# Shaping a minibinder against a DinB family protein

A glycine, the one residue with no side chain, lies in a helix at this binding site, with leucines nearby and arginines around the edges. The target is a DinB family protein from Actinomycetota, possibly a single domain of it, and the binder is a 74-residue miniprotein. Every structure and outcome here comes from a prediction model, with no binding measured.

Target sequence: MRRLGPRYAAPLTRLLPGEDGEVLRRRPDEHTWSALEYACHVRDVFDTYGARVARILAEDEPVLDSMDRDERPVRDRYNEQDPAVVAGQVADRAAALAAAFESLAPEAWERTAIHPYPEPAPRSLAWMARHVVHEGNHHLLDIGRVLRAARGR

Starting binder sequence: SEEEEESEEELERRIEEYAEAVLFFVELEIAAEENGNGEVTEEQVREFLSDFEEEESDLLEAILKRTLELYAAQ

In silico complex, binder last:
Amino acid sequence: MRRLGPRYAAPLTRLLPGEDGEVLRRRPDEHTWSALEYACHVRDVFDTYGARVARILAEDEPVLDSMDRDERPVRDRYNEQDPAVVAGQVADRAAALAAAFESLAPEAWERTAIHPYPEPAPRSLAWMARHVVHEGNHHLLDIGRVLRAARGR
Amino acid sequence: SEEEEESEEELERRIEEYAEAVLFFVELEIAAEENGNGEVTEEQVREFLSDFEEEESDLLEAILKRTLELYAAQ
């Protein structure tokens, strides 16, 4: 989805007057990611699905691995990354993934993989395209909510 | 049922939180397009929400109405 890149970049690069970047790293509570962490997660979702598209084109119904969603923020130090770099990465990964889907031959859309979430089940590339767009749009709203909470709103 | 009762108050809170986020992003998009001179309209909010059409239509309409209410109250 090409509109996601600019939509993610705006909150990561346009701080309020007098505000520094610490607000992007502030978790509203111990169980809720920061805006920067959500952005890193979405970057990695798009990257993961790029690799999944390539694998599904090369293999017949591969069994896909879990993304390790809860492990990655600590393992990859999400909250220590540069927000401007992450914004660019989200945009680049989204554009690459969109191009990969747009390049699919009509018959490729029905190719499947055993997708791990919410439970292992066969899912088509068409389903995954809709799923990735859904994830990107909903985590954008998560960023808006956690930034408002971090700003005391 | 007990899920419906618990979700009513939670639903209203979710609508409020989503509307606040939607207004935030719609205002950012308007600012980027025309040097920040445009107003938030129902059409612009619907256009933003069109990417969320998988959601229940009743929920999207509630979010739309609340977004416009928040804008008007600024």

Each mutant is built on and compared with the working design, the best one so far.

## 1. D51L and F52T

Q: What happens when the binder takes D51L in helix 2 and F52T in the following loop?

A: Predicted affinity is lower. D51 forms salt bridges with target R3 and R7 and a backbone hydrogen bond with N137, while F52 rests against target N137, H138 and L141. The swaps remove a charge and an aromatic ring, and the model can no longer place the binder reliably. Either loss could be responsible.

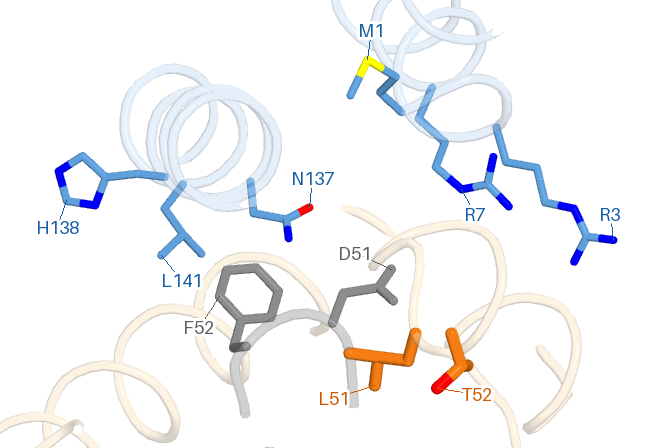
D51L and F52T near target R3, R7, N137, H138 and L141, with old side chains gray, new ones orange and target residues blue. These views use one predicted model apiece and draw its polar contacts as dashes; a bond that most other predictions lack is treated as absent in the text.

## 2. S50T and D51E

Q: How do S50T and D51E, both in helix 2, fare?

A: They come out about level in the prediction. Binder position 50 only grazes target R3 either way. E51 keeps the salt bridge to target R3 and the backbone hydrogen bond with N137, trading the R7 bridge for packing on R3. A longer acid appears acceptable beside these arginines.

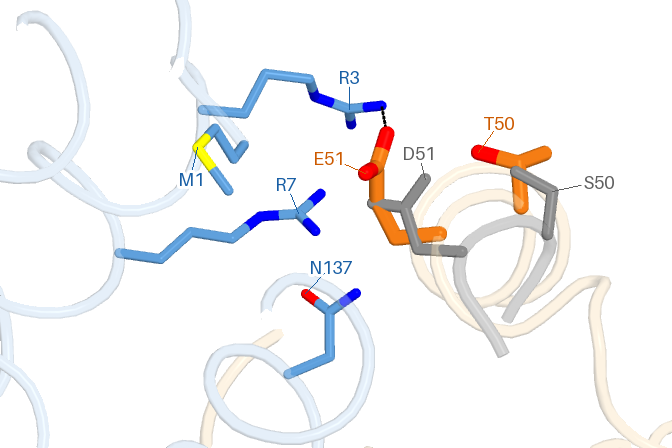
S50T and D51E beside target R3, R7 and N137.

## 3. L28Y

Q: What does L28Y in helix 1 do?

A: Predicted binding is essentially unchanged. Like the leucine, the tyrosine lies against target A10 and P11, and it also reaches R14. The ring fits, but its extra reach earns nothing in this design.

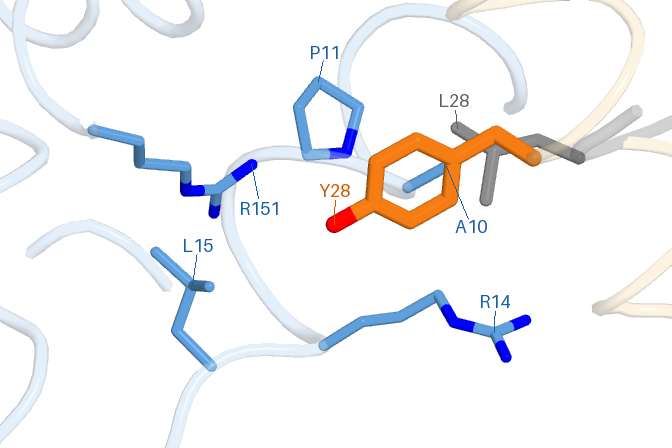
L28Y with target A10, P11 and R14.

## 4. E29M and F52L

Q: What follows from E29M in helix 1 together with F52L in the loop?

A: The mutant is inferior by the score. Methionine cannot make the salt bridge from binder E29 to target R7, and leucine, though hydrophobic, lacks the flat face that F52 offers target N137, H138 and L141. The pose becomes uncertain, and the two effects cannot be separated.

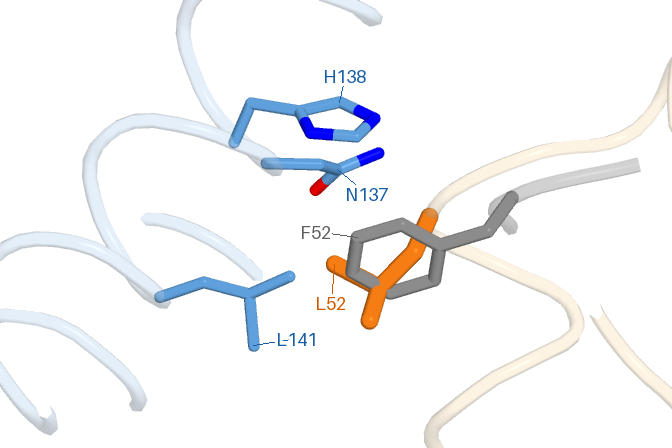
F52L near target N137, H138 and L141.

## 5. E29D and F52D

Q: Suppose the same positions take E29D and F52D?

A: The pair is predicted to diminish binding. Binder position 29 stays acidic but has less reach toward target R7, and position 52 puts a charge where a ring covered target L141. Both are plausible costs, though there is no dependable pose to check them against.

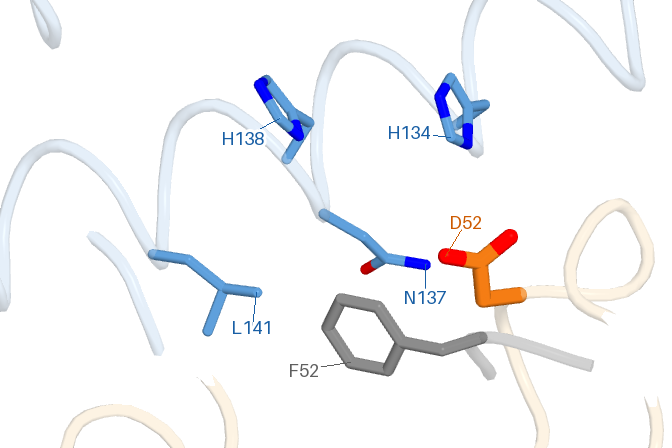
F52D near target H134, N137, H138 and L141.

## 6. E17W and F48W

Q: How does the binder respond to E17W in helix 1 and F48W in helix 2?

A: The score hardly moves. E17 only brushes target R145, whereas W17 packs against it and L141. W48 stays on target R7, adds a backbone hydrogen bond there and exchanges L140 for L141. Binder F24 and A32 also meet target R148 and R14, respectively. Added contact need not raise predicted affinity.

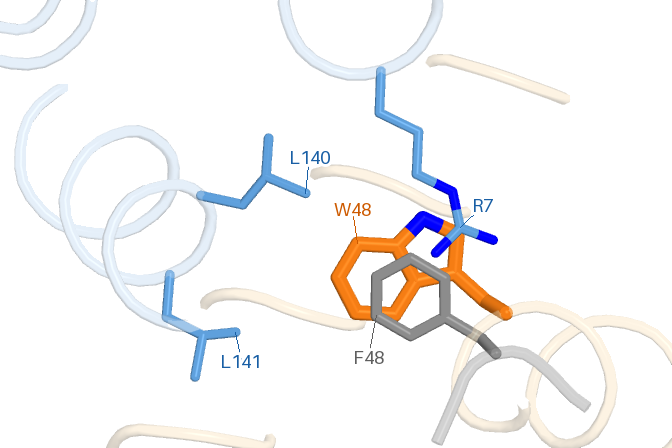
F48W among target R7, L140 and L141.

## 7. E29N

Q: What is the effect of E29N in helix 1?

A: There is no appreciable predicted gain or loss. The neutral asparagine gives up the salt bridge with target R7 and just skims A10, while binder F24 picks up target R148. That bridge seems dispensable, which turns suspicion toward F52L in mutant 4.

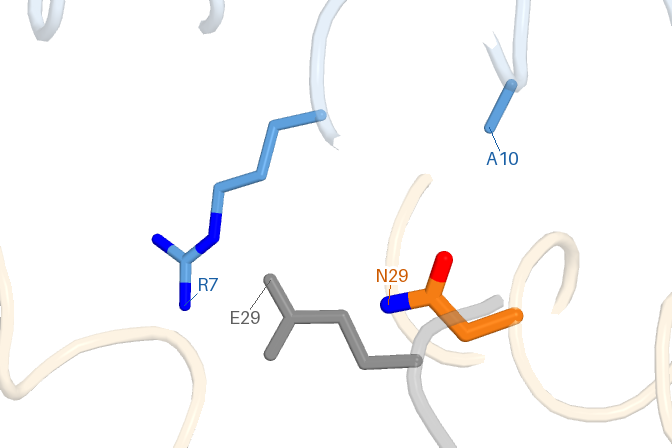
E29N near target R7 and A10.

## 8. E17Q and F25M

Q: Where do E17Q and F25M, both in helix 1, leave the binder?

A: Predicted affinity stays about the same. Q17 loses a faint touch with target R145, and M25 covers target P11, L140 and G144 just as phenylalanine does. Binder F24 gains target R148, and binder E47 and F48 form new bonds with target R7. A flexible hydrophobic chain can apparently stand in for this ring.

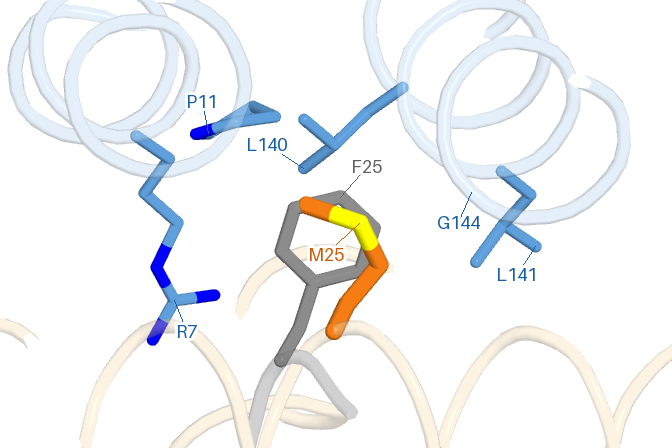
F25M among target P11, L140 and G144.

## 9. F24D and F52S

Q: What comes of F24D in helix 1 with F52S in the loop?

A: The result is a predicted loss. Small polar side chains replace the rings that cover target P11 and L141, and no trustworthy pose emerges. All four mutants lacking binder F52 fall behind, which suggests that it matters, although each carries a second swap.

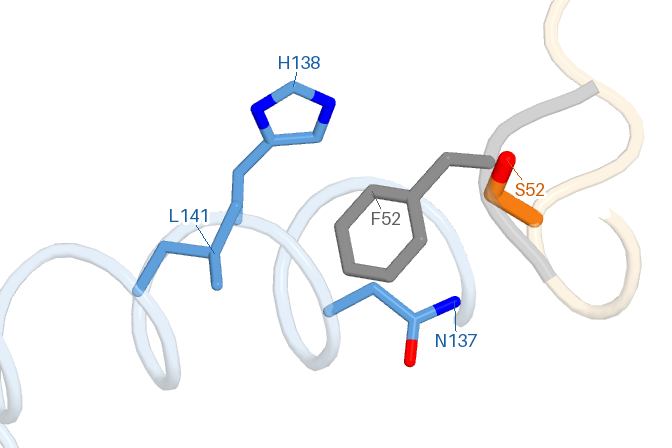
F52S near target N137, H138 and L141, with the mutant laid onto the earlier design's pose.

## 10. E47V and D51N

Q: How do E47V and D51N in helix 2 compare with the working design?

A: They come out behind in the prediction. Binder E47 pairs with target R3, and D51 with both R3 and R7. Neither replacement is charged, and the binder's placement becomes doubtful. Since D51E is tolerated, this arginine-rich end of the site probably needs some negative charge opposite it.

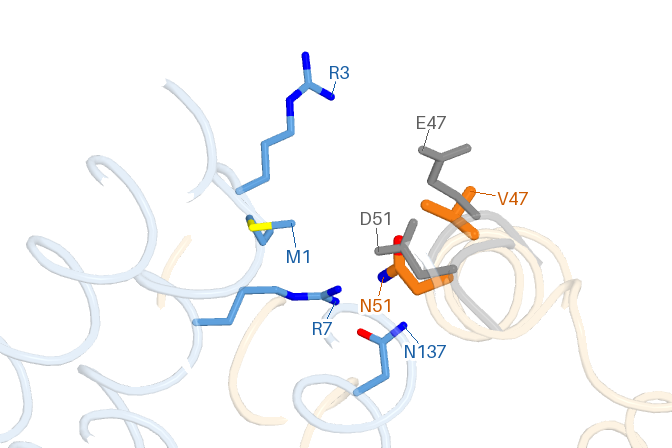
E47V and D51N near target R3, R7 and N137.

## 11. A21G

Q: What does A21G in helix 1 change?

A: Predicted affinity is much higher, and this mutant becomes the working design. A21 presses on target L141 and G144, whereas G21 only grazes them and R145. Binder V22 now reaches target L141, F24 reaches R148 and E55 hydrogen-bonds to H134, although binder E20 loses its salt bridge to target R148. Glycine usually destabilizes a helix, but here removing a methyl group probably lets the two helices settle together, glycine facing glycine.

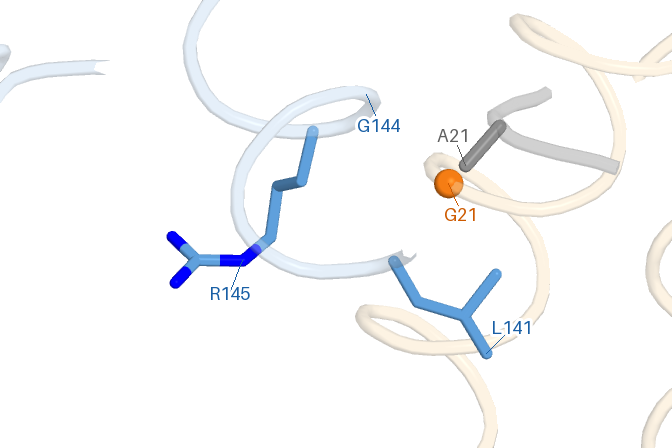
A21G opposite target L141, G144 and R145.

## 12. F24W

Q: With G21 in place, how does F24W in helix 1 perform?

A: It is far inferior by the score. Binder F24 now sits among target P11, G144, L147 and R148. The larger tryptophan may not settle there with its present neighbors, but the pose is too uncertain to show why.

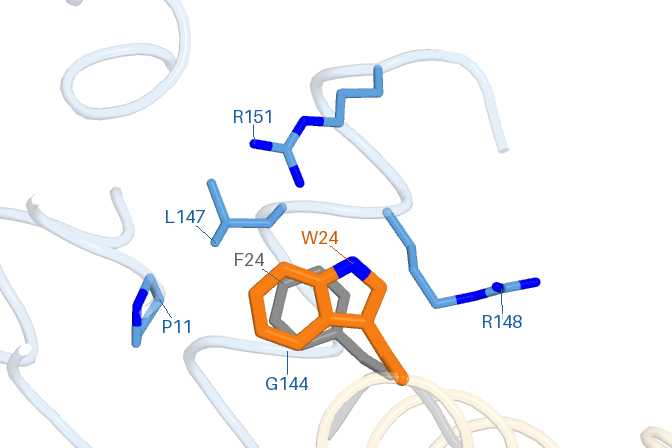
F24W near target P11, G144, L147 and R148.

## 13. F24L

Q: And F24L at the same position?

A: It brings a large predicted loss. Leucine keeps target G144 and L147 but reaches neither P11 nor R148. Binder V22 and E55 lose their contacts with target L141 and H134, while F52 gains H138. Spanning this patch seems to require a broader side chain.

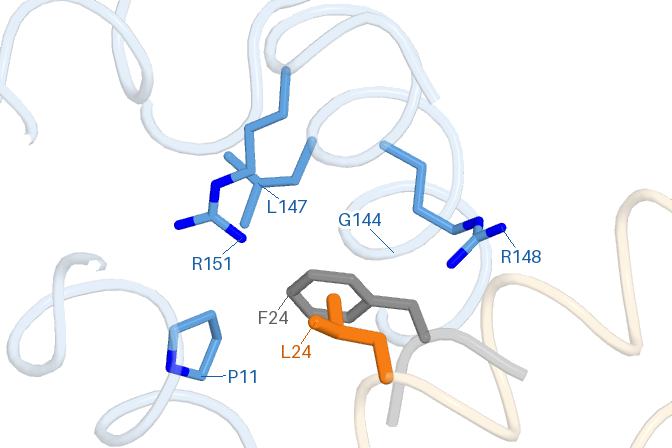
F24L with target P11, G144, L147 and R148.

## 14. F24W and L28Y

Q: What happens when F24W and L28Y, one helical turn apart, are combined?

A: Together they are predicted to boost binding, and both join the working design. W24 retains all the target partners of F24. Y28 leaves target P11, packs on A10 and L16, and hydrogen-bonds to the backbone of A10 and R14. Binder E20 regains its bridge to target R148, and A31 meets target L16.

F24W alone falls far behind on the same background, so the tyrosine changes its effect, perhaps by making room near target P11 or by anchoring the helix. L28Y alone is tested only before A21G, so its own share is unknown.

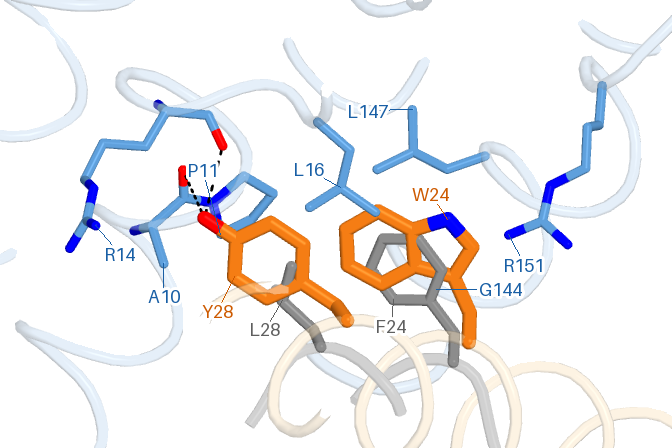
F24W and L28Y with target A10, P11, R14, L16, G144 and L147.

## 15. E29D

Q: What does E29D in helix 1 do on its own?

A: It comes out far behind in the prediction. Binder E29 by now scarcely meets target R7, and D29 forms a salt bridge with R14. Binder L23 and E27 gain target R148, but E17, E20 and F25 lose contacts with target R145, R148 and G144, respectively. The new bridge may draw the helix out of position, something the uncharged N29 would not do.

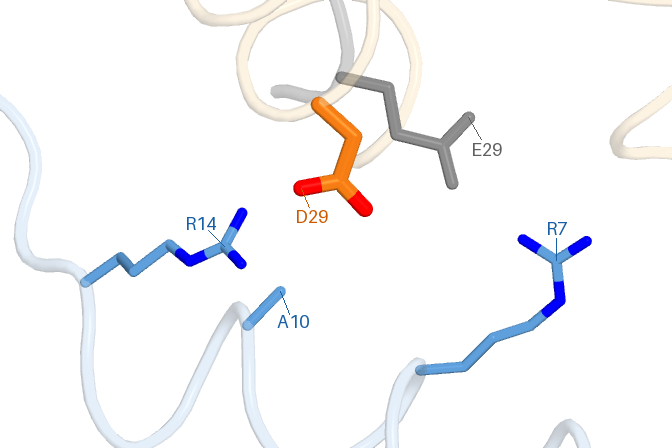
E29D near target R7, A10 and R14.

## 16. L23D and F25W

Q: How do L23D and F25W in helix 1 turn out?

A: Predicted affinity is much lower. Binder position 23 only brushes target R148 either way. W25 keeps target P11, L140 and G144 and adds a hydrogen bond to the L140 backbone, yet binder Y18, E20 and A31 lose links to target H138, R148 and L16. The bulkier ring may displace the helix, or the aspartate may weaken it.

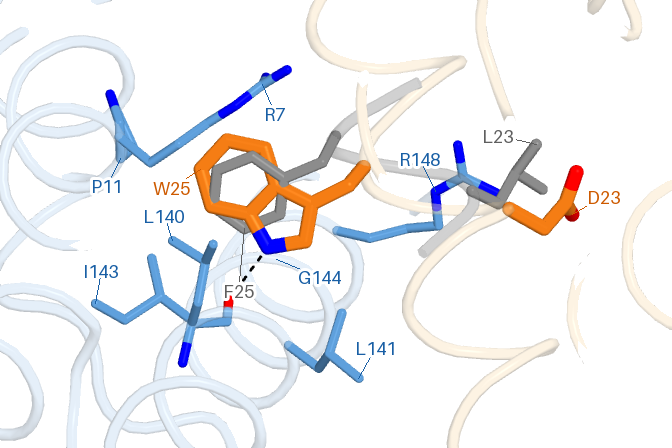
L23D and F25W with target P11, L140, G144 and R148.

## 17. E17W and F25V

Q: What results from E17W and F25V in helix 1?

A: The pair is predicted to diminish binding sharply. W17 keeps target R145 and adds a backbone hydrogen bond, but V25 loses target P11 and hardly reaches L140 and G144. Binder Y28 and F48 gain target P11 and L140, while Y28 loses its bond to target A10 and E20 its hold on R145 and R148. The short valine is the likelier cause, since E17W is tolerated in mutant 6, albeit on another background.

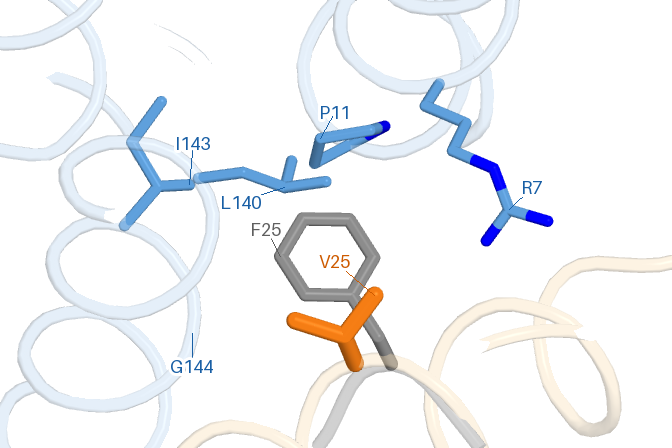
F25V near target P11, L140 and G144.

## 18. E2P and A32M

Q: What is the outcome of E2P, in the N-terminal loop, with A32M in helix 1?

A: The mutant is superior by the score and becomes the working design. Binder position 2 has no lasting contact before or after. M32 reaches target R14, which alanine does not, plausibly lying along the arginine's hydrocarbon stem, while binder A31 loses target L16. The methionine is the more obvious explanation, but neither swap is tested alone.

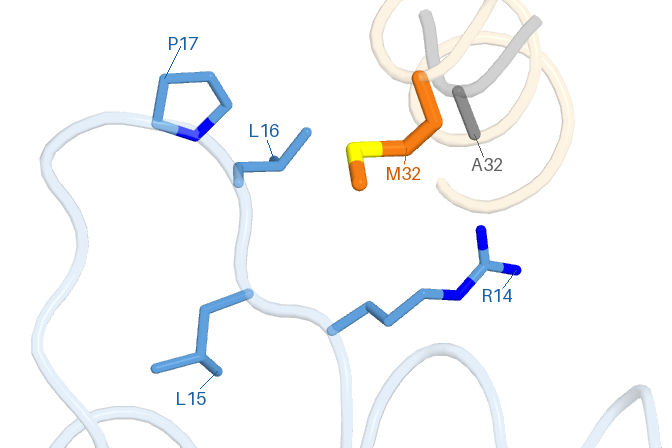
A32M beside target R14, L15, L16 and P17.

## What this target wants from a binder

The best design carries E2P, A21G, F24W, L28Y and A32M. It comes out far ahead of the start in the prediction, with a confidently modelled interface.

Final binder sequence: SPEEEESEEELERRIEEYAEGVLWFVEYEIAMEENGNGEVTEEQVREFLSDFEEEESDLLEAILKRTLELYAAQ

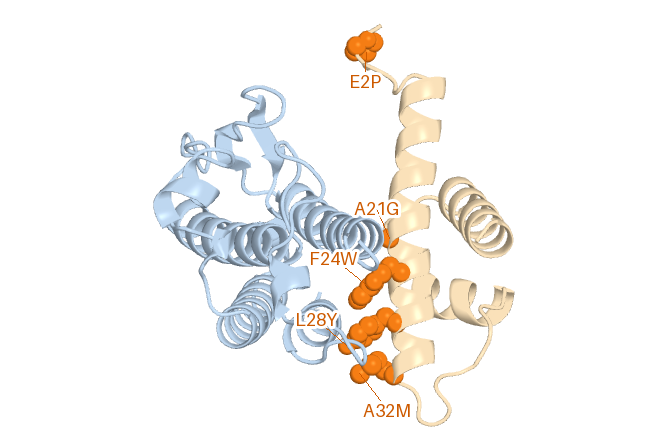
The whole final complex, with the target pale blue, the binder pale orange and side chains that differ from the start as orange spheres.

Along helix 1, the predictions favor glycine at binder position 21, opposite target G144, with large hydrophobic side chains nearby. Position 24 needs an aromatic ring spanning target P11 to R148, and tryptophan succeeds only alongside Y28, whose hydroxyl can bond to the target backbone. Position 25 suits phenylalanine, or methionine in the starting design, over target P11, L140 and G144. Methionine at 32 may extend the interface to target R14, and binder Y18, E20 and V22 add support at target H138, R148 and L141.

Around helix 2, they favor an acid at binder position 51 facing target R3 and R7, an aromatic at 48 against R7, and phenylalanine at 52 over target N137 and L141, though this evidence comes from paired swaps.

The clearest things to avoid in the final binder are leucine at 24, tryptophan there without Y28, and aspartate at 29. With less certainty, the predictions also disfavor valine or tryptophan at 25, replacing F52, and removing the acids at 47 and 51 together.